# Design review of a nanobody against holo-[acyl-carrier-protein] synthase

The surface covered by this nanobody, on holo-[acyl-carrier-protein] synthase from Sulfoacidibacillus, consisted mainly of beta strands bearing hydrophobic side chains and serines, together with a polar loop and a lysine from a helix. All structures and binding outcomes here are computed predictions, with no experimental measurements behind them.

Target sequence: MVQGVDIVEIARIARLAQRSRFLKRIYTVQELALIEGVNAARRAEILAGRFAAKEAVMKAFGSLLLNFPSNAKRQLAAVDHKARSMGVSFHEIETLSHLSGAPLLRLHGEAEQIARHYKLSRFSVSLSHTREVAIAFVILS

Starting nanobody: QVQLQESGGGLVQAGGSLRLSCAASGSISSISAMGWYRQAPGKQREFVAISAGSDIKYAGSVKGRFTISRDNAKNTVYLQMNSLEPEDTAVYYCNVMNFLGQYWGQGTQVTVSA

Predicted structure:
Amino acid sequence: MVQGVDIVEIARIARLAQRSRFLKRIYTVQELALIEGVNAARRAEILAGRFAAKEAVMKAFGSLLLNFPSNAKRQLAAVDHKARSMGVSFHEIETLSHLSGAPLLRLHGEAEQIARHYKLSRFSVSLSHTREVAIAFVILS
Amino acid sequence: QVQLQESGGGLVQAGGSLRLSCAASGSISSISAMGWYRQAPGKQREFVAISAGSDIKYAGSVKGRFTISRDNAKNTVYLQMNSLEPEDTAVYYCNVMNFLGQYWGQGTQVTVSA
């Protein structure tokens, strides 16, 4: 089991999200469907929450290298792991909505392969926000 | 399943300092974030500060004056409030987040007199 948490300023995401290139680079088509027909404040909340979830998964992957022994290579991986992992893109970390309204975390591509390598098969996420910040907490187990 | 106990509120003159504490107990093994919110009379509850892992965020109105810190051995979060202003008068609520949800304290009153 590994966990990650991230805090994202909603105003920062709102500013970045004015650019369609940012939206297409970071979010999946299904994630962007979540903002159809919502007002600007709700749009920023949804996008910030999903951004925080992507970052939280990246942090959880970072702790996998710190918690699983590989002597000399563990030290090198720990230094590189604060940097964005090569081969994992934000599209590969997707947070949709369950029919109940609860967030549904899915991993694809390289993110999925990393999870499989570490025998992680269950992906859970909790999202919360205020007017100013969005918070995501993820558990990979 | 998480119980929160806040302390340290009170009456202080403008320019003064207070330190709030919030101790978490119960099912605390998975606490990932601890923070502070406040609510002034007639206003919505607003964010003050949060600590989650190595990340710390502050509301713009308190940045530079307030400092959040944690003692993980005691599962306690602190809010050091310096240079207090009458506009900081509010009930301050502790917030703890784990995977199951968020937990709120009962609040502690902070009153800053001119």

Residues are numbered sequentially along each chain, not by an antibody scheme. Each candidate was made from and compared with the template, meaning the best design up to that point.

1. Predicted binding after p.Ser54Arg was about the same. Neither serine nor arginine at this CDR2 position held a lasting contact with the target, so the added length and positive charge apparently found no partner. The starting design remained the template.

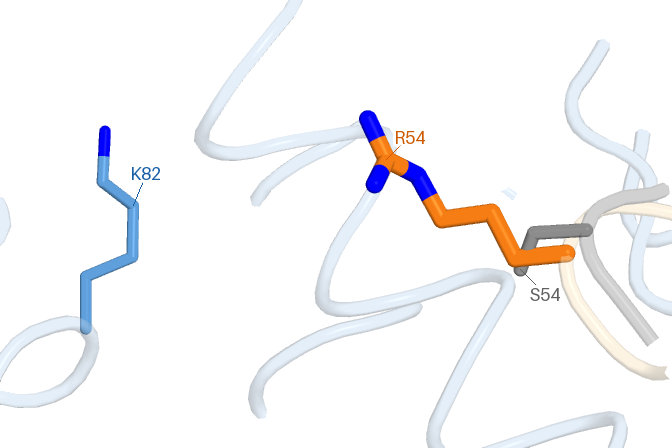
The p.Ser54Arg change, with the old side chain in gray, the new one in orange and target Lys82 in blue. In every panel, a dashed line is a polar contact in that particular model; the description keeps to bonds found in a majority of the models.

2. With p.Asn98Ala, predicted binding weakened. Asn98 in CDR3 had only grazed target Phe137, and the alanine variant could not be placed reliably on the target. So slight a contact does not explain the loss, though the asparagine may have helped shape its own loop. The change was dropped.

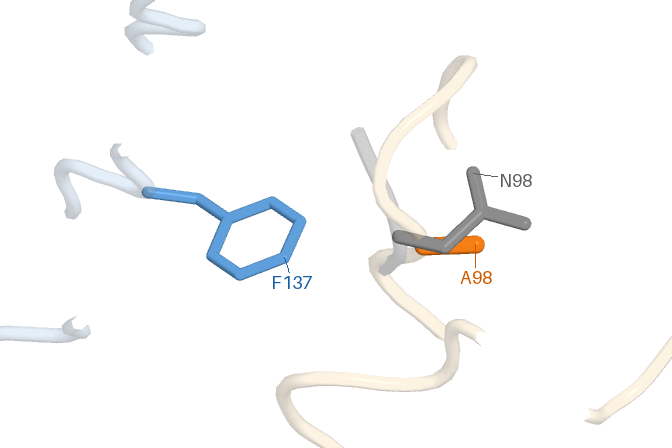
The p.Asn98Ala change beside target Phe137.

3. Within CDR1, p.Ser32Ile was predicted to disfavor binding. The serine had rested against target Phe137, and no dependable complex emerged with isoleucine. A larger, branched side chain may have crowded this spot, despite its hydrophobic neighbor. Serine was retained.

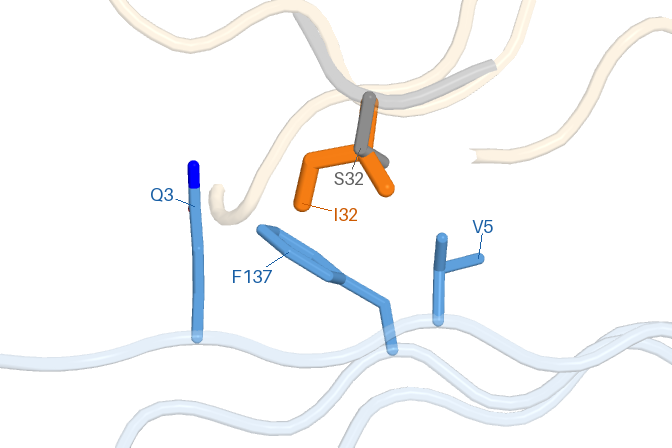
The p.Ser32Ile change with target Gln3, Val5 and Phe137.

4. As for p.Lys57Ile, modelled binding stayed about where it was. The CDR2 lysine had lain against target Ile7, and isoleucine kept that contact while also reaching target Glu9. Either side chain could evidently supply the hydrocarbon surface used here. The template was unchanged.

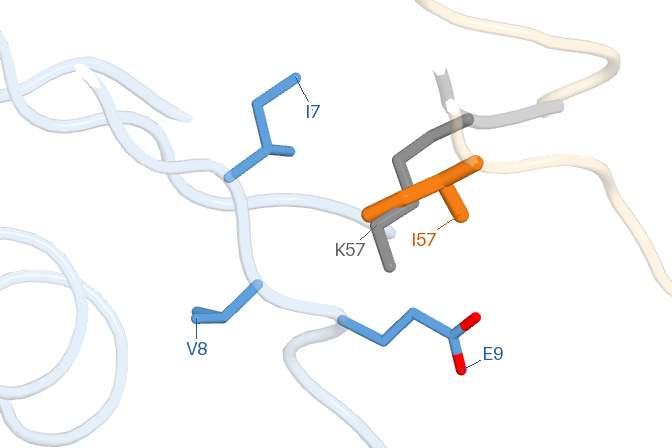
The p.Lys57Ile change with target Ile7, Val8 and Glu9.

5. Binding after p.Asp55Asn was predicted to be weaker. Asp55 in CDR2 had formed a salt bridge with target Lys59 while sitting near the like charge of target Asp6. The neutral amide left the binder's placement uncertain, suggesting that the salt bridge was worth more than relief from the repulsion. Aspartate stayed.

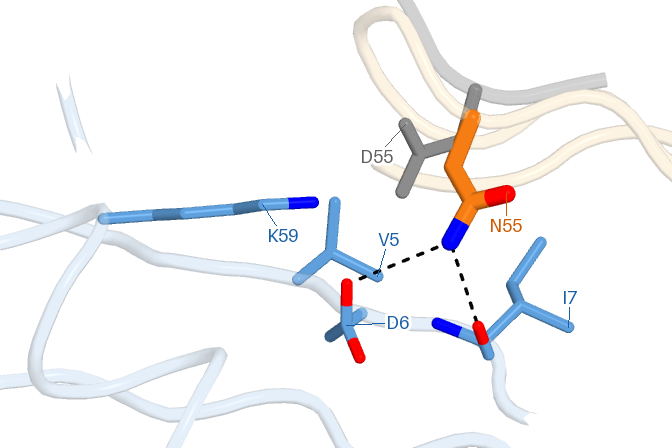
The p.Asp55Asn change with target Val5, Asp6, Ile7 and Lys59.

6. With p.Met97Leu, computed binding weakened. Met97 in CDR3 had nestled against target Ile135 and Phe137, whereas the leucine variant had no well-defined position on the target. Leucine is also hydrophobic, so the reach and flexibility of unbranched methionine probably mattered. The change was set aside.

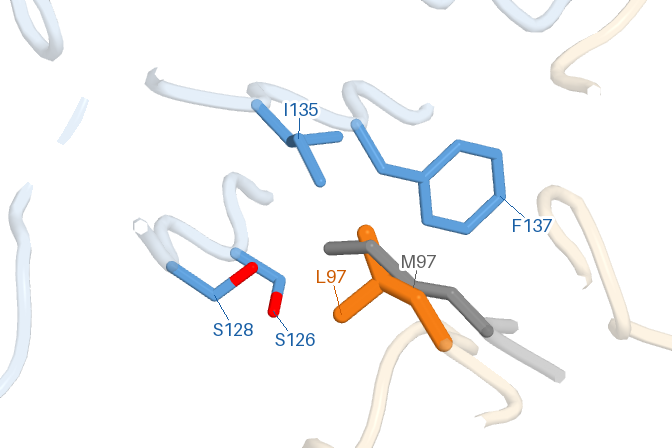
The p.Met97Leu change with target Ser126, Ser128, Ile135 and Phe137.

7. At the same CDR3 position, p.Met97Arg was predicted to disfavor binding strongly. Again no reliable complex was obtained. Arginine is long and flexible, but it would bring a bulky charged group to target Ile135 and Phe137, where shedding its water would probably be costly. Methionine was kept.

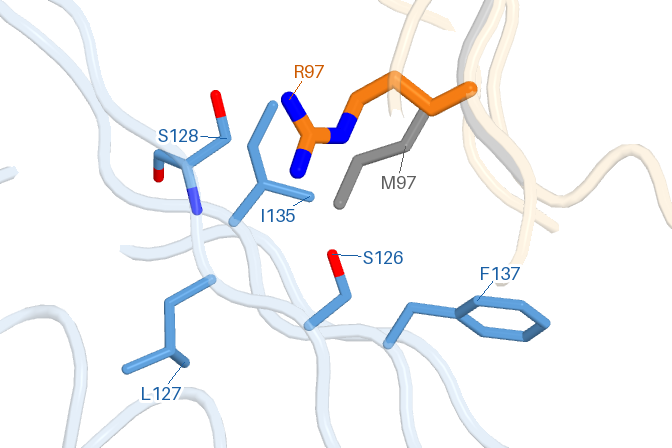
The p.Met97Arg change with target Ser126, Leu127, Ser128, Ile135 and Phe137.

8. When it came to p.Ser54Tyr, predicted binding hardly moved. Like serine and arginine, tyrosine found no steady partner from this CDR2 position. Framework Tyr37 gained a hydrogen bond to target Thr130, without evident benefit, and the template stood.

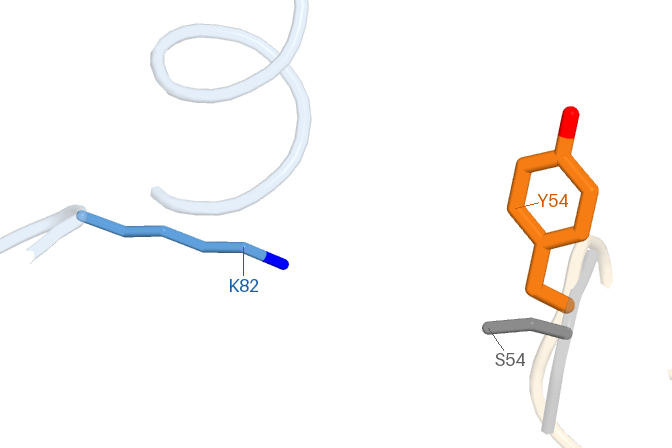
The p.Ser54Tyr change with target Lys82.

9. Modelled binding after p.Ile50Val + p.Ala59Thr + p.Phe99Leu was weaker. In CDR2, Ile50 had contacted target Ile7 and Ile135, while Ala59 had just brushed target Glu132. Phe99 in CDR3 had covered target Ser124, Val125 and Ile139. The variant could not be positioned with confidence. Loss of the broad aromatic ring was a plausible cause, but this candidate could not separate the three changes, and it was discarded.

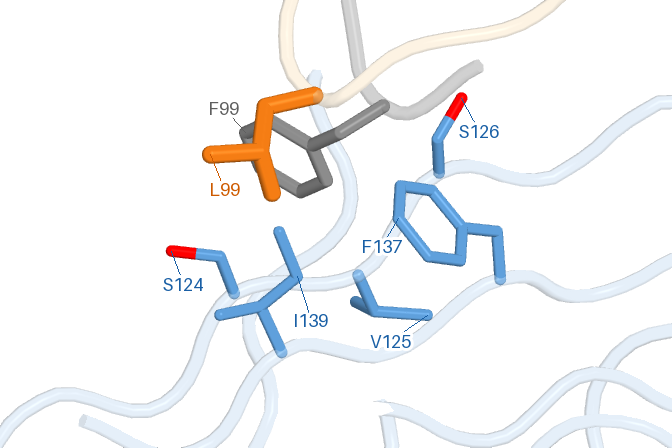
The p.Phe99Leu change with target Ser124, Val125, Ser126, Phe137 and Ile139.

10. With p.Ile50Val alone, predicted binding improved greatly. The shorter CDR2 side chain kept its contact with target Ile7 and gave up target Ile135. Elsewhere, binder Ile31 met target Gln3, the backbone of framework Phe47 formed a hydrogen bond to target Glu132, and binder Ser32 lost its packing against target Phe137. Trimming one carbon may have let the nanobody settle differently. The result also pointed to the other two changes, or the combination, as the problem in candidate 9. This design became the template.

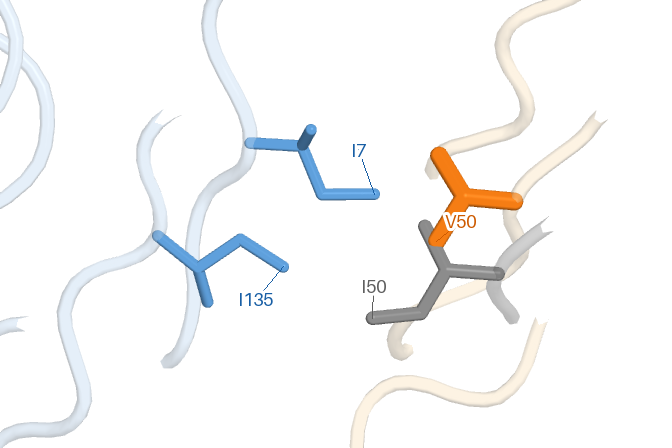
The p.Ile50Val change with target Ile7 and Ile135.

11. Within CDR2, p.Ser51Leu was predicted to disfavor binding heavily. Ser51 had made only glancing contact with target Ile7, and the leucine variant yielded no trustworthy arrangement. The contacts did not account for so large an effect, though extra bulk might have distorted the loop. The change was not adopted.

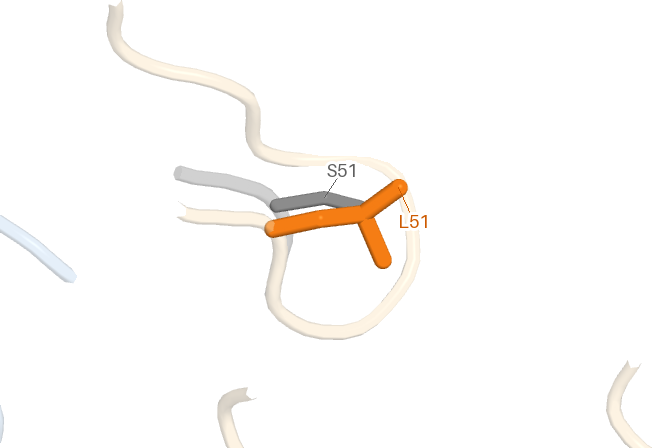
The p.Ser51Leu change, with no target residue near enough to be drawn.

12. As for p.Ile31Tyr, computed binding got better. The CDR1 isoleucine had touched target Gln3 and Phe137, whereas tyrosine lay along target Gln3, Gly4 and Val5. Glycine leaves the backbone of a strand accessible, which probably suited a flat ring. Tyr31 joined Val50 in the template.

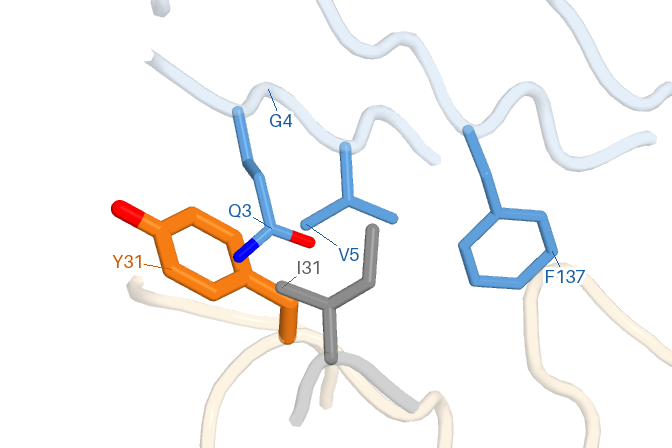
The p.Ile31Tyr change with target Gln3, Gly4, Val5 and Phe137.

13. Predicted binding after p.Ala33Gly was essentially the same. Ala33 in CDR1 had pressed against target Ile135, while glycine only skimmed that residue and target Phe137. Meanwhile, Gln102 in CDR3 gained hydrogen bonds to target Ser128 and the backbone of target His129, perhaps offsetting the lost packing. The template kept its alanine.

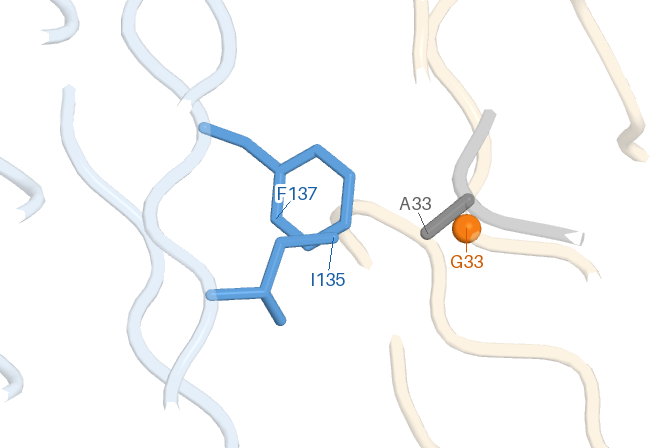
The p.Ala33Gly change with target Ile135 and Phe137.

14. With p.Tyr31Val + p.Gly53Ala + p.Asp55Asn, modelled binding weakened sharply. Val31 in CDR1 retained target Gln3 but lost Gly4 and Val5. In CDR2, Ala53 scarcely reached target Val5, like the glycine before it. Binder Asn55 kept the packing and hydrogen bond to target Ile7 and gained a hydrogen bond to target Asp6, but lost the salt bridge to target Lys59. Binder Ala33 also lost its packing against target Ile135, and the framework hydrogen bonds to target Thr130 and Glu132 disappeared. The result agreed with candidates 5 and 12, although no single change could be assigned the whole loss. None was carried forward.

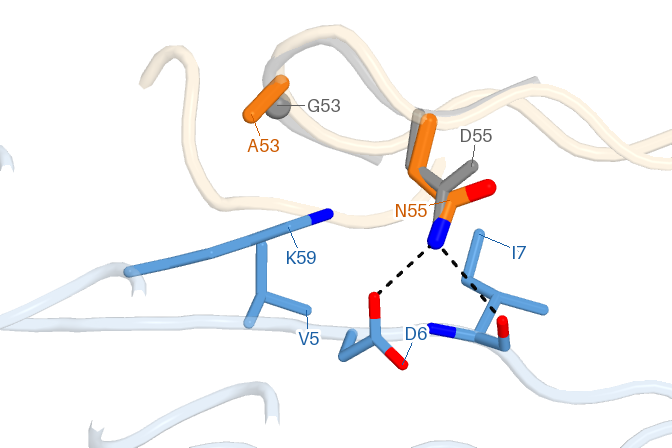
The p.Gly53Ala + p.Asp55Asn changes with target Val5, Asp6, Ile7 and Lys59.

15. Spread over the three CDRs, p.Ala33Gly + p.Val50Ile + p.Leu100Ile was predicted to favor binding. Binder Gly33 again traded packing against target Ile135 for light contact with it and Phe137. Binder Ile50 contacted target Ile7 as valine had, and neither leucine nor isoleucine at binder position 100 engaged the target steadily. The new contacts came from binder Met97, which now lay against target Ser128, His129 and Thr130. Because the glycine alone had been neutral, the gain presumably required one or both of the other changes, perhaps through a shift in CDR3. All three entered the template.

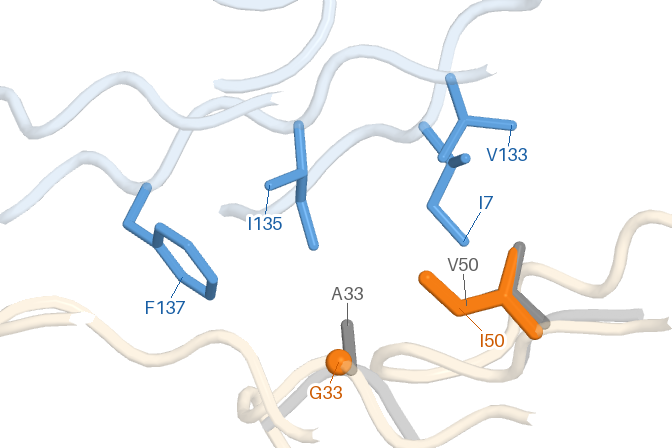
The p.Ala33Gly + p.Val50Ile changes with target Ile7, Val133, Ile135 and Phe137.

Candidate 15 was the best design overall, with a confidently modelled interface and far better predicted binding than the starting nanobody. Since position 50 had returned to isoleucine, its net difference from the start was p.Ile31Tyr + p.Ala33Gly + p.Leu100Ile.

Final nanobody: QVQLQESGGGLVQAGGSLRLSCAASGSISSYSGMGWYRQAPGKQREFVAISAGSDIKYAGSVKGRFTISRDNAKNTVYLQMNSLEPEDTAVYYCNVMNFIGQYWGQGTQVTVSA

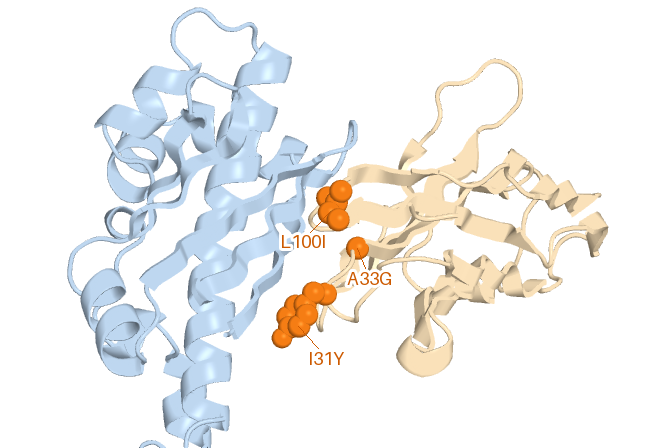
The whole final complex, with the target in pale blue, the binder in pale orange and side chains that differ from the start as orange spheres.

For this target, the predictions favored closely fitted hydrophobic side chains across the strands. In the binder, that meant aromatic Tyr31 along target Gln3 to Val5 and flexible Met97 against target Ile135 and Ser128 to Thr130. Binder Phe99 covered target Ser124 to Ser126, Phe137 and Ile139, although its ring was never tested alone. The predictions also favored a negative charge at binder position 55, facing target Lys59. Binder Gln102 and framework Tyr37, Arg45, Phe47 and Trp104 held the target from Ser128 to Val133, but were never varied.

Binder position 50 suited an aliphatic residue against target Ile7, and its preferred size seemed to depend on context: valine was far better in the starting background, yet the best design paired isoleucine with Gly33 and Ile100. Binder positions 54 and 57 tolerated the replacements tried without predicted gain. The predictions argued against bulky replacements for binder Ser32 and Ser51, leucine or arginine in place of Met97, alanine in place of Asn98, and neutralizing Asp55.